Fitting a nanobody to an SsgA family regulator

The surface our binder covers is made mostly of beta strands and their connecting loops, with an exposed tryptophan among prolines, serines, small hydrophobic residues and scattered acidic groups. It belongs to an SsgA family regulator of sporulation and cell division from Actinomycetes, and the binder is a nanobody. All the structures and binding effects we discuss are predicted by computation, and none is measured.

Here is the target: MQLRLVLGDDRAVAVPATLSYSRDLPYAVTATFHTADGDIAWVFGRDLLCAGVETPSGDGDVAVWPSVVDGHEVICLSLSSPTGSALLEAEVAAVEEFLDLAYTAVPAGTEGEHLDLDAELAALLSDDPSPQP

And here is the starting nanobody: QVQLVESGGGLVQAGGSLRLSCAASGFTFEPPLMAWYRQAPGKEREWVAAIDLVRDSTKYADSVKGRFTISRDNAKNTVYLQMNSLKPEDTAVYYCYVVSGRSYWGQGTQVTVSA

A model of the two together, with the target as the first chain:
């Protein structure tokens, strides 16, 4: 899907990005931004993205909320790191379609059925839920 | 240093009005979003209203639509919640929520609506 980087006021620039979901990480989604300097990945909660479609929702360095631009519904994402912050917007329909596919693959409440317990513990012990620069 | 200063809470009779204020300062970036949440005793915190400060758009929870109005001061990062036609079920601690890179929460202000 295409995301738009908000530069201020009325300016926004399309940024090539991929939303991805894996049954191996059933609680998470990954947003990968394809920049001239390579890919930048942000991992955050599937349920955070889902909640953010309806109401403002935030956890650590990620916040998601619904908004309207020129009568057009969008989903806003705020991402922060030690070096800066970015404000992004996505088409609501694209985010909703992605979430429908992700929750069809692993319905809410069944996430544990798709995890290797040893792999889940290893990931939780080795990783910070914050994005890695 | 990011600072959130909430004010305007208190005790009011049903049908009355209150105006909450949240003044936000110390941000590296102007906040793109400010919002109000509330938490009644024994309940989960729930969203009430939000204003997108980049797009100047507002949204409300169904339970307060038509009674509450969120607005902002153009000269400051101050957001107001005008609460009209208050009901006892509006009794809660009201929290200011601000996104500026990270999410920030105020300390809360008590609103009590007596029958």

Numbering runs sequentially along each chain, without an antibody scheme. At the outset, the binder's P32, L33 and V99 gather around target W65, while its framework residues Y37 and W47 meet target P56. In CDR2, the binder's R55 forms a salt bridge with target E89. We compare each candidate with the parent sequence, meaning the best design so far.

Introduce G101F in CDR3 and what you get is a steep decline in predicted binding. The glycine's backbone hydrogen-bonds to target S80, whereas the phenylalanine variant cannot be placed reliably on the target. Such a close backbone approach may leave no room for a ring. We keep the glycine.

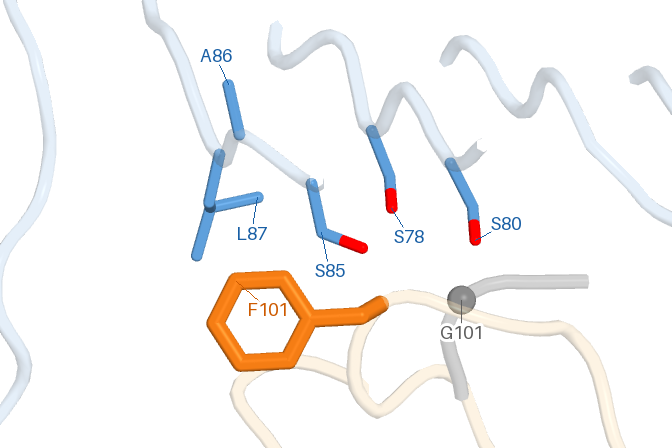
G101F near target S78, S80 and L87, with the old side chain in gray, the new one in orange and target residues in blue. Each close-up shows one of several predicted models, with close polar atoms joined by dashes; the discussion ignores those that don't recur across predictions.

One would expect the candidate with P32L, Y97F and R102Q to bind more tightly than the parent sequence. In CDR1, leucine keeps the proline's contacts with target W65 and L87. In CDR3, F97 rests against target P56 and S57, which the tyrosine only grazed, and Q102 settles against target G60, although the binder's A50 eases away from target P56. Losing the tyrosine hydroxyl may let the ring sit closer, but we cannot divide the credit. All three mutations go forward.

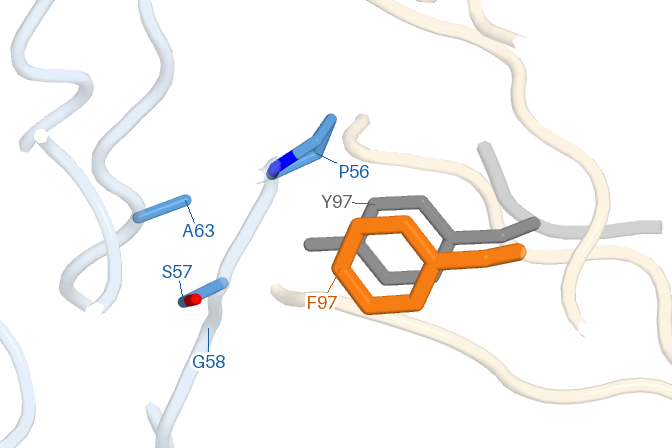
Y97F beside target P56, S57, G58 and A63.

It would seem that V54L, in CDR2, leaves predicted affinity lower. Valine sits against target L87, while leucine merely brushes it, along with target V6 and D9. The shorter, beta-branched side chain apparently fits this spot better, so valine stays.

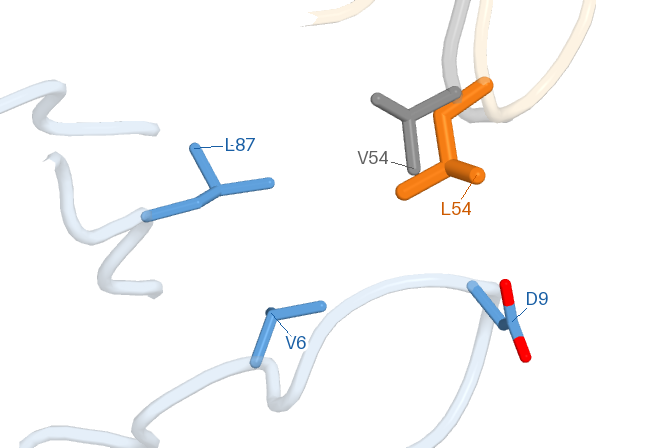
V54L with target V6, D9 and L87.

Our comment on A50P with G101R: the pair seems to hurt predicted binding badly. The binder's A50 lies just within reach of target P56, and its G101 holds the backbone bond to target S80, but the variant yields no trustworthy complex. Crowding at 101 would fit the phenylalanine result, though proline could also disturb the strand entering CDR2. We keep neither.

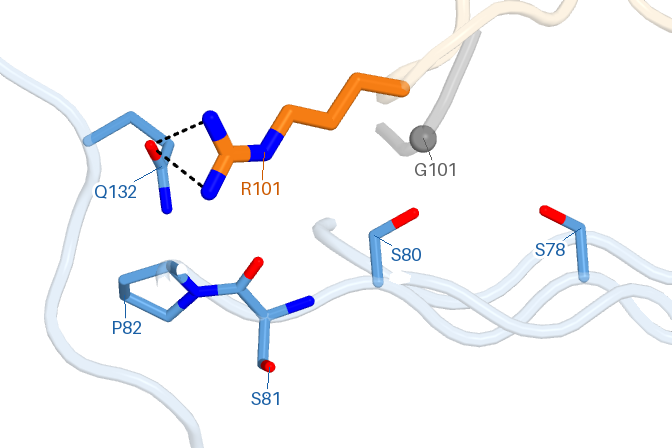
G101R near target S78, S80, S81 and P82.

With L32Y, R55G and F97Y, the modelled association seems to deteriorate sharply. Glycine cannot supply the arginine's salt bridge to target E89 or its contact with target V69. The tyrosines, meanwhile, put polar tips where the binder meets target W65 and P56. With no dependable model of this complex, any of the three could be responsible, and the parent sequence stands.

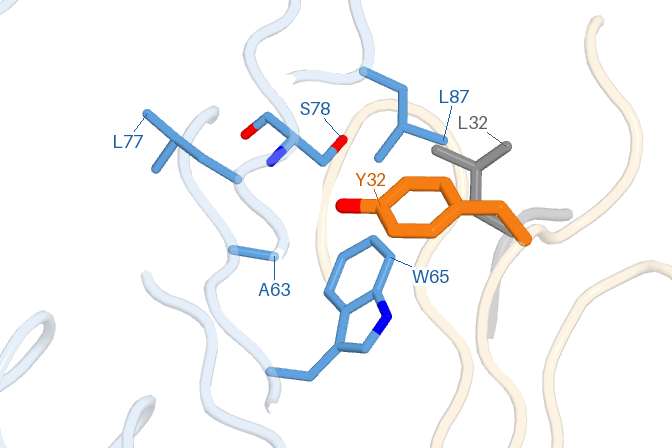
L32Y near target A63, W65 and L87, with the variant laid onto the earlier design's pose.

Versus the parent sequence, the candidate with D52Q and V54W is predicted to be much the weaker binder. Glutamine preserves the aspartate's hydrogen bonds to target W65 and S67, and tryptophan keeps target L87 while also reaching W65. The binder's S57, however, loses its hydrogen bond to target S67. These contacts hardly explain so large a drop, though the added bulk may strain CDR2. We set both aside.

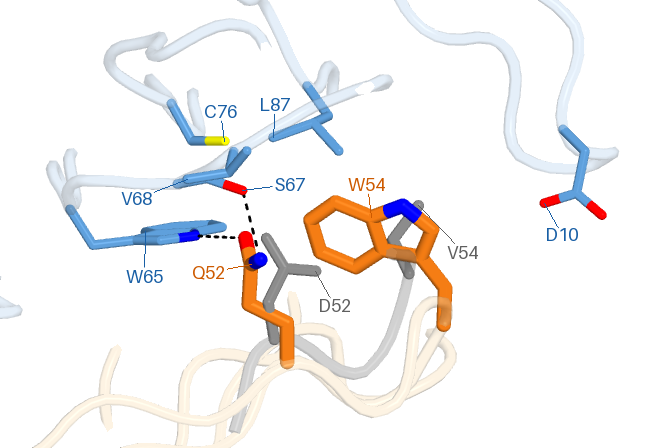
D52Q and V54W around target W65, S67 and L87.

Introduce F29W and R55M and the prediction is a decline in binding. Tryptophan in CDR1 covers target G84 and S85 just as phenylalanine does. Methionine still touches target V69 but has no charge to offer target E89. The missing salt bridge is the likelier cause, although the pairing prevents us from proving it. Neither mutation is retained.

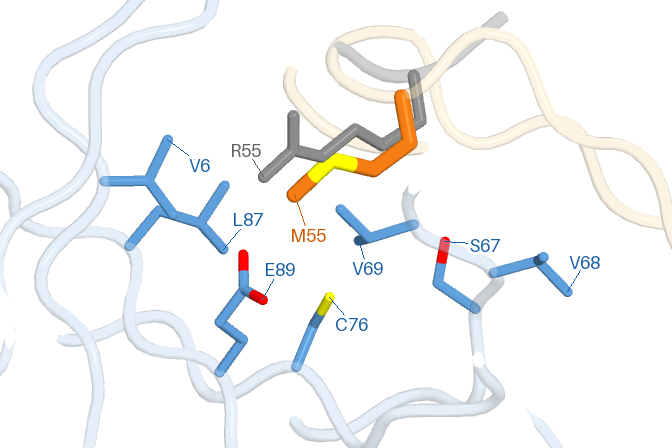
R55M among target V6, V69, L87 and E89.

One would expect the variant with D52P and Q102R to bind far more weakly than the parent sequence. Proline cannot make the aspartate's side-chain hydrogen bonds to target W65 and S67, and arginine replaces the glutamine lying against target G60. No convincing arrangement of the two proteins emerges, so we cannot tell which change matters. The parent sequence is unchanged.

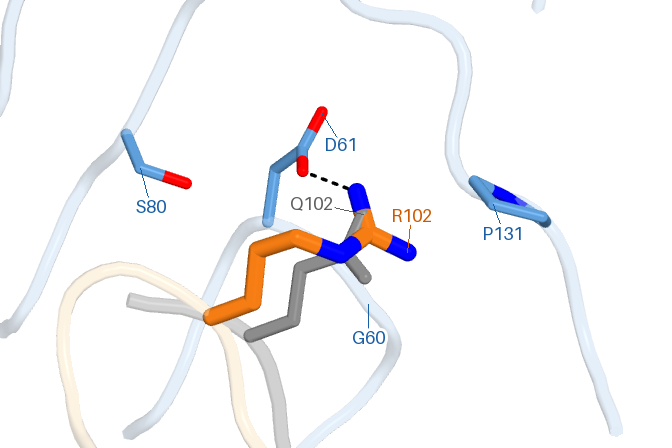
Q102R near target G60, D61 and S80.

It would seem that F29S with R55N leaves predicted affinity much lower. Serine gives up the ring's contact with target G84 and S85. Asparagine hydrogen-bonds to target S67 and the backbone of V68, but the salt bridge to target E89 disappears. The binder's V54 also leaves target L87, and its F97 leaves target S57. The new polar bonds apparently cannot repay these losses, and we discard the pair.

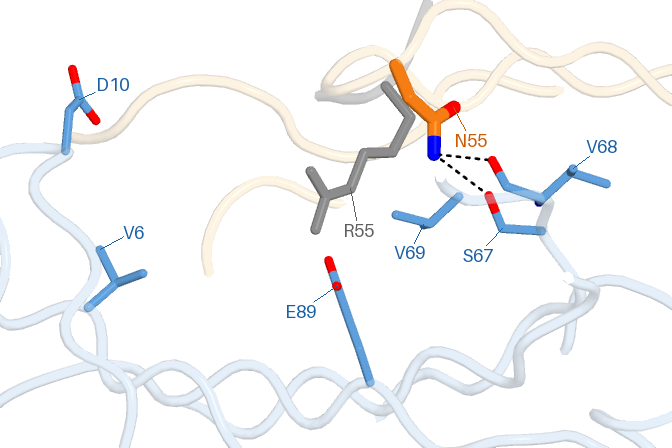
R55N with target S67, V68, V69 and E89.

On D56G with K59R, both in CDR2, our comment is that they seem to help predicted binding. Position 56 has no lasting contact before or after, arginine lies against target P66 as lysine did, and the binder's D52 loses its hydrogen bond to target W65. The contacts do not explain the gain. Perhaps glycine relaxes the turn, or removing a negative charge suits this acidic target. Both mutations join the parent sequence.

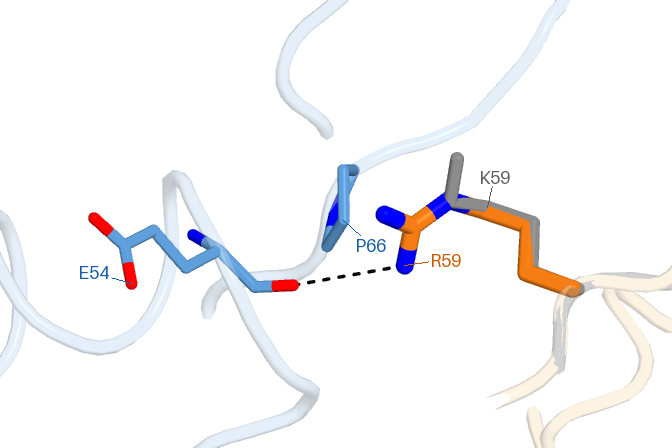
K59R beside target E54 and P66.

With D52P alone, the modelled association seems to improve. Proline gives up the aspartate's hydrogen bond to target S67 and only skims that residue. The binder's S57 trades its own bond to target S67 for a backbone-to-backbone bond with target V68, and its R55 gains contact with target D9, while its Q102 loses a hydrogen bond to target D61. Proline may be shaping the loop for that backbone pairing, and we carry it forward. Its earlier poor showing may reflect the accompanying Q102R or the different CDR2 around it.

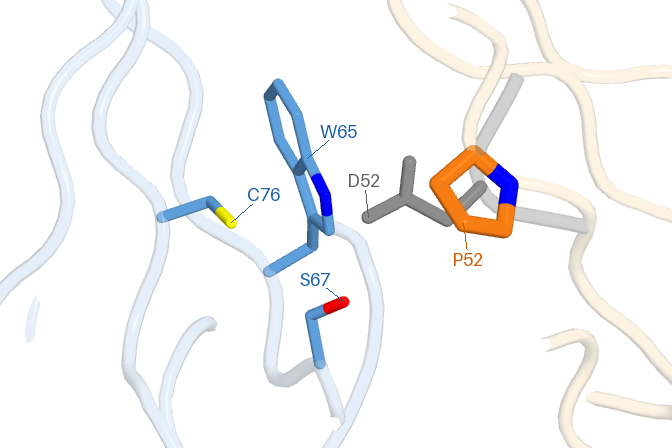
D52P near target W65, S67 and C76.

Versus the parent sequence, the candidate with G56A and S57M is probably by far the weaker binder, going by the prediction. The binder's G56 lies lightly along target S67, V68 and V69, and its S57 makes the backbone bond to V68. The variant has no reliable placement. Larger side chains may spoil this close approach, or the turn may now need glycine's flexibility. We keep both small residues.

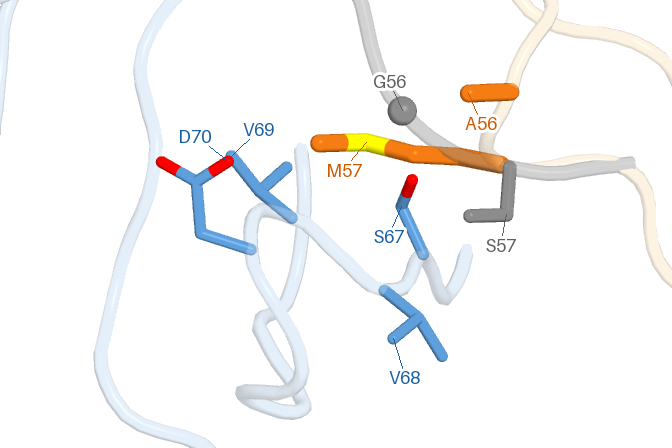
G56A and S57M near target S67, V68 and V69, with the variant laid onto the earlier design's pose.

Introduce L32W, L33M and R55H and you get a large decline in predicted binding. Tryptophan keeps target W65 and L87 and spreads to S78, S85 and A86, while methionine preserves the contacts with target P56 and W65. The binder's G101 even gains a backbone bond to target S78. Histidine, though, offers target E89 only a hydrogen bond in place of the salt bridge. That loss, or crowding by the tryptophan, may outweigh the broader contact. None of the three is kept.

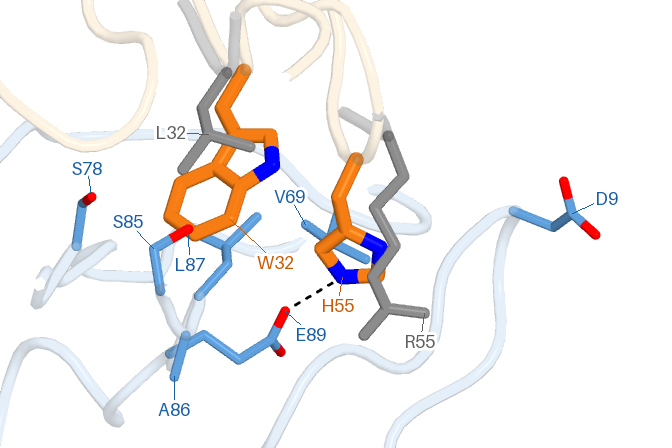
L32W and R55H with target V69, S78, S85, L87 and E89.

One would expect the candidate with R55G, G56D and R59K to bind much more weakly than the parent sequence. It removes the arginine that reaches target D9, V69 and E89, and it reverses an earlier favorable pair of mutations. No credible complex results. Removing a positive charge and adding a negative one near acidic target residues is a plausible reason, and we leave CDR2 as it is.

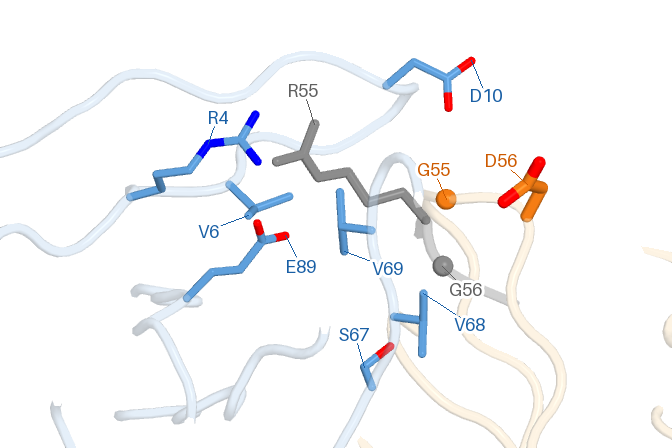
R55G and G56D near target R4, D10, V69 and E89.

It would seem that L33F with F97I leaves predicted affinity far lower. The binder's L33 touches target P56 and W65, and its F97 touches target P56 and S57, but after the swap the binding geometry is uncertain. Both replacements are hydrophobic, which suggests that shape matters around this proline. We keep neither.

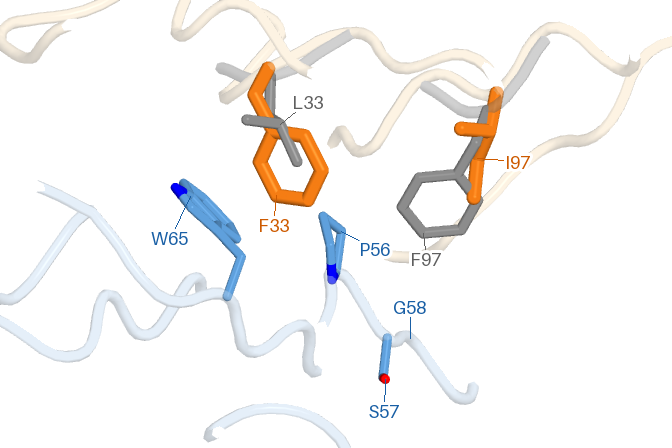
L33F and F97I around target P56, S57 and W65, with the variant laid onto the earlier design's pose.

The best design overall therefore carries P32L, D52P, D56G, K59R, Y97F and R102Q. Its interface is modelled with confidence, and it is predicted to bind far better than the starting nanobody.

Here is its sequence: QVQLVESGGGLVQAGGSLRLSCAASGFTFEPLLMAWYRQAPGKEREWVAAIPLVRGSTRYADSVKGRFTISRDNAKNTVYLQMNSLKPEDTAVYYCFVVSGQSYWGQGTQVTVSA

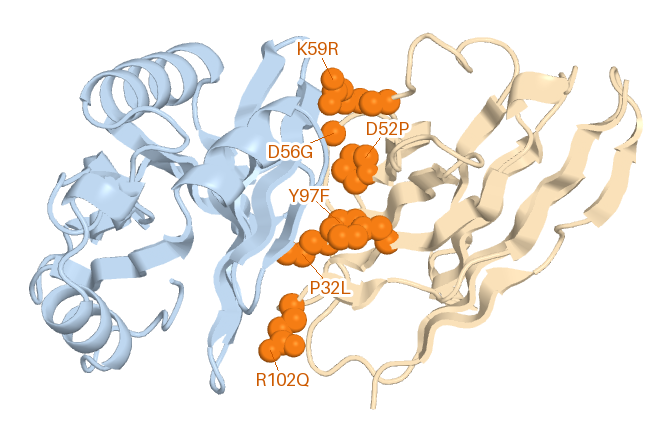
The whole final complex, with the target in pale blue, the binder in pale orange and side chains that differ from the start as orange spheres.

So what does this target want? The predictions favor well-fitted hydrophobic side chains: the binder's L32, L33 and V99 around target W65, its L33, W47 and F97 around target P56, and its compact V54 against target L87. They also retain an aromatic ring at binder position 29 over target G84 and S85, and the hydrogen bond from binder Y37 to the backbone of target P56.

In CDR2 they favor R55, whose length and charge suit target V69 and E89 despite the nearby like charge of target R4. Every candidate replacing it fares worse, though always with other mutations present. The binder's P52, G56 and S57 appear to support backbone pairing with target V68, with its R59 resting on target P66. In CDR3 they favor G101 for the close approach to target S80, with Q102 beside target G60.

The predictions argue against side chains as bulky as phenylalanine at binder position 101 and against enlarging position 54. More tentatively, they discourage large rings at 32 and 33, added bulk at 56 and 57, and giving up the positive charge at 55. On this surface, they favor a close fit over simply touching more of the target.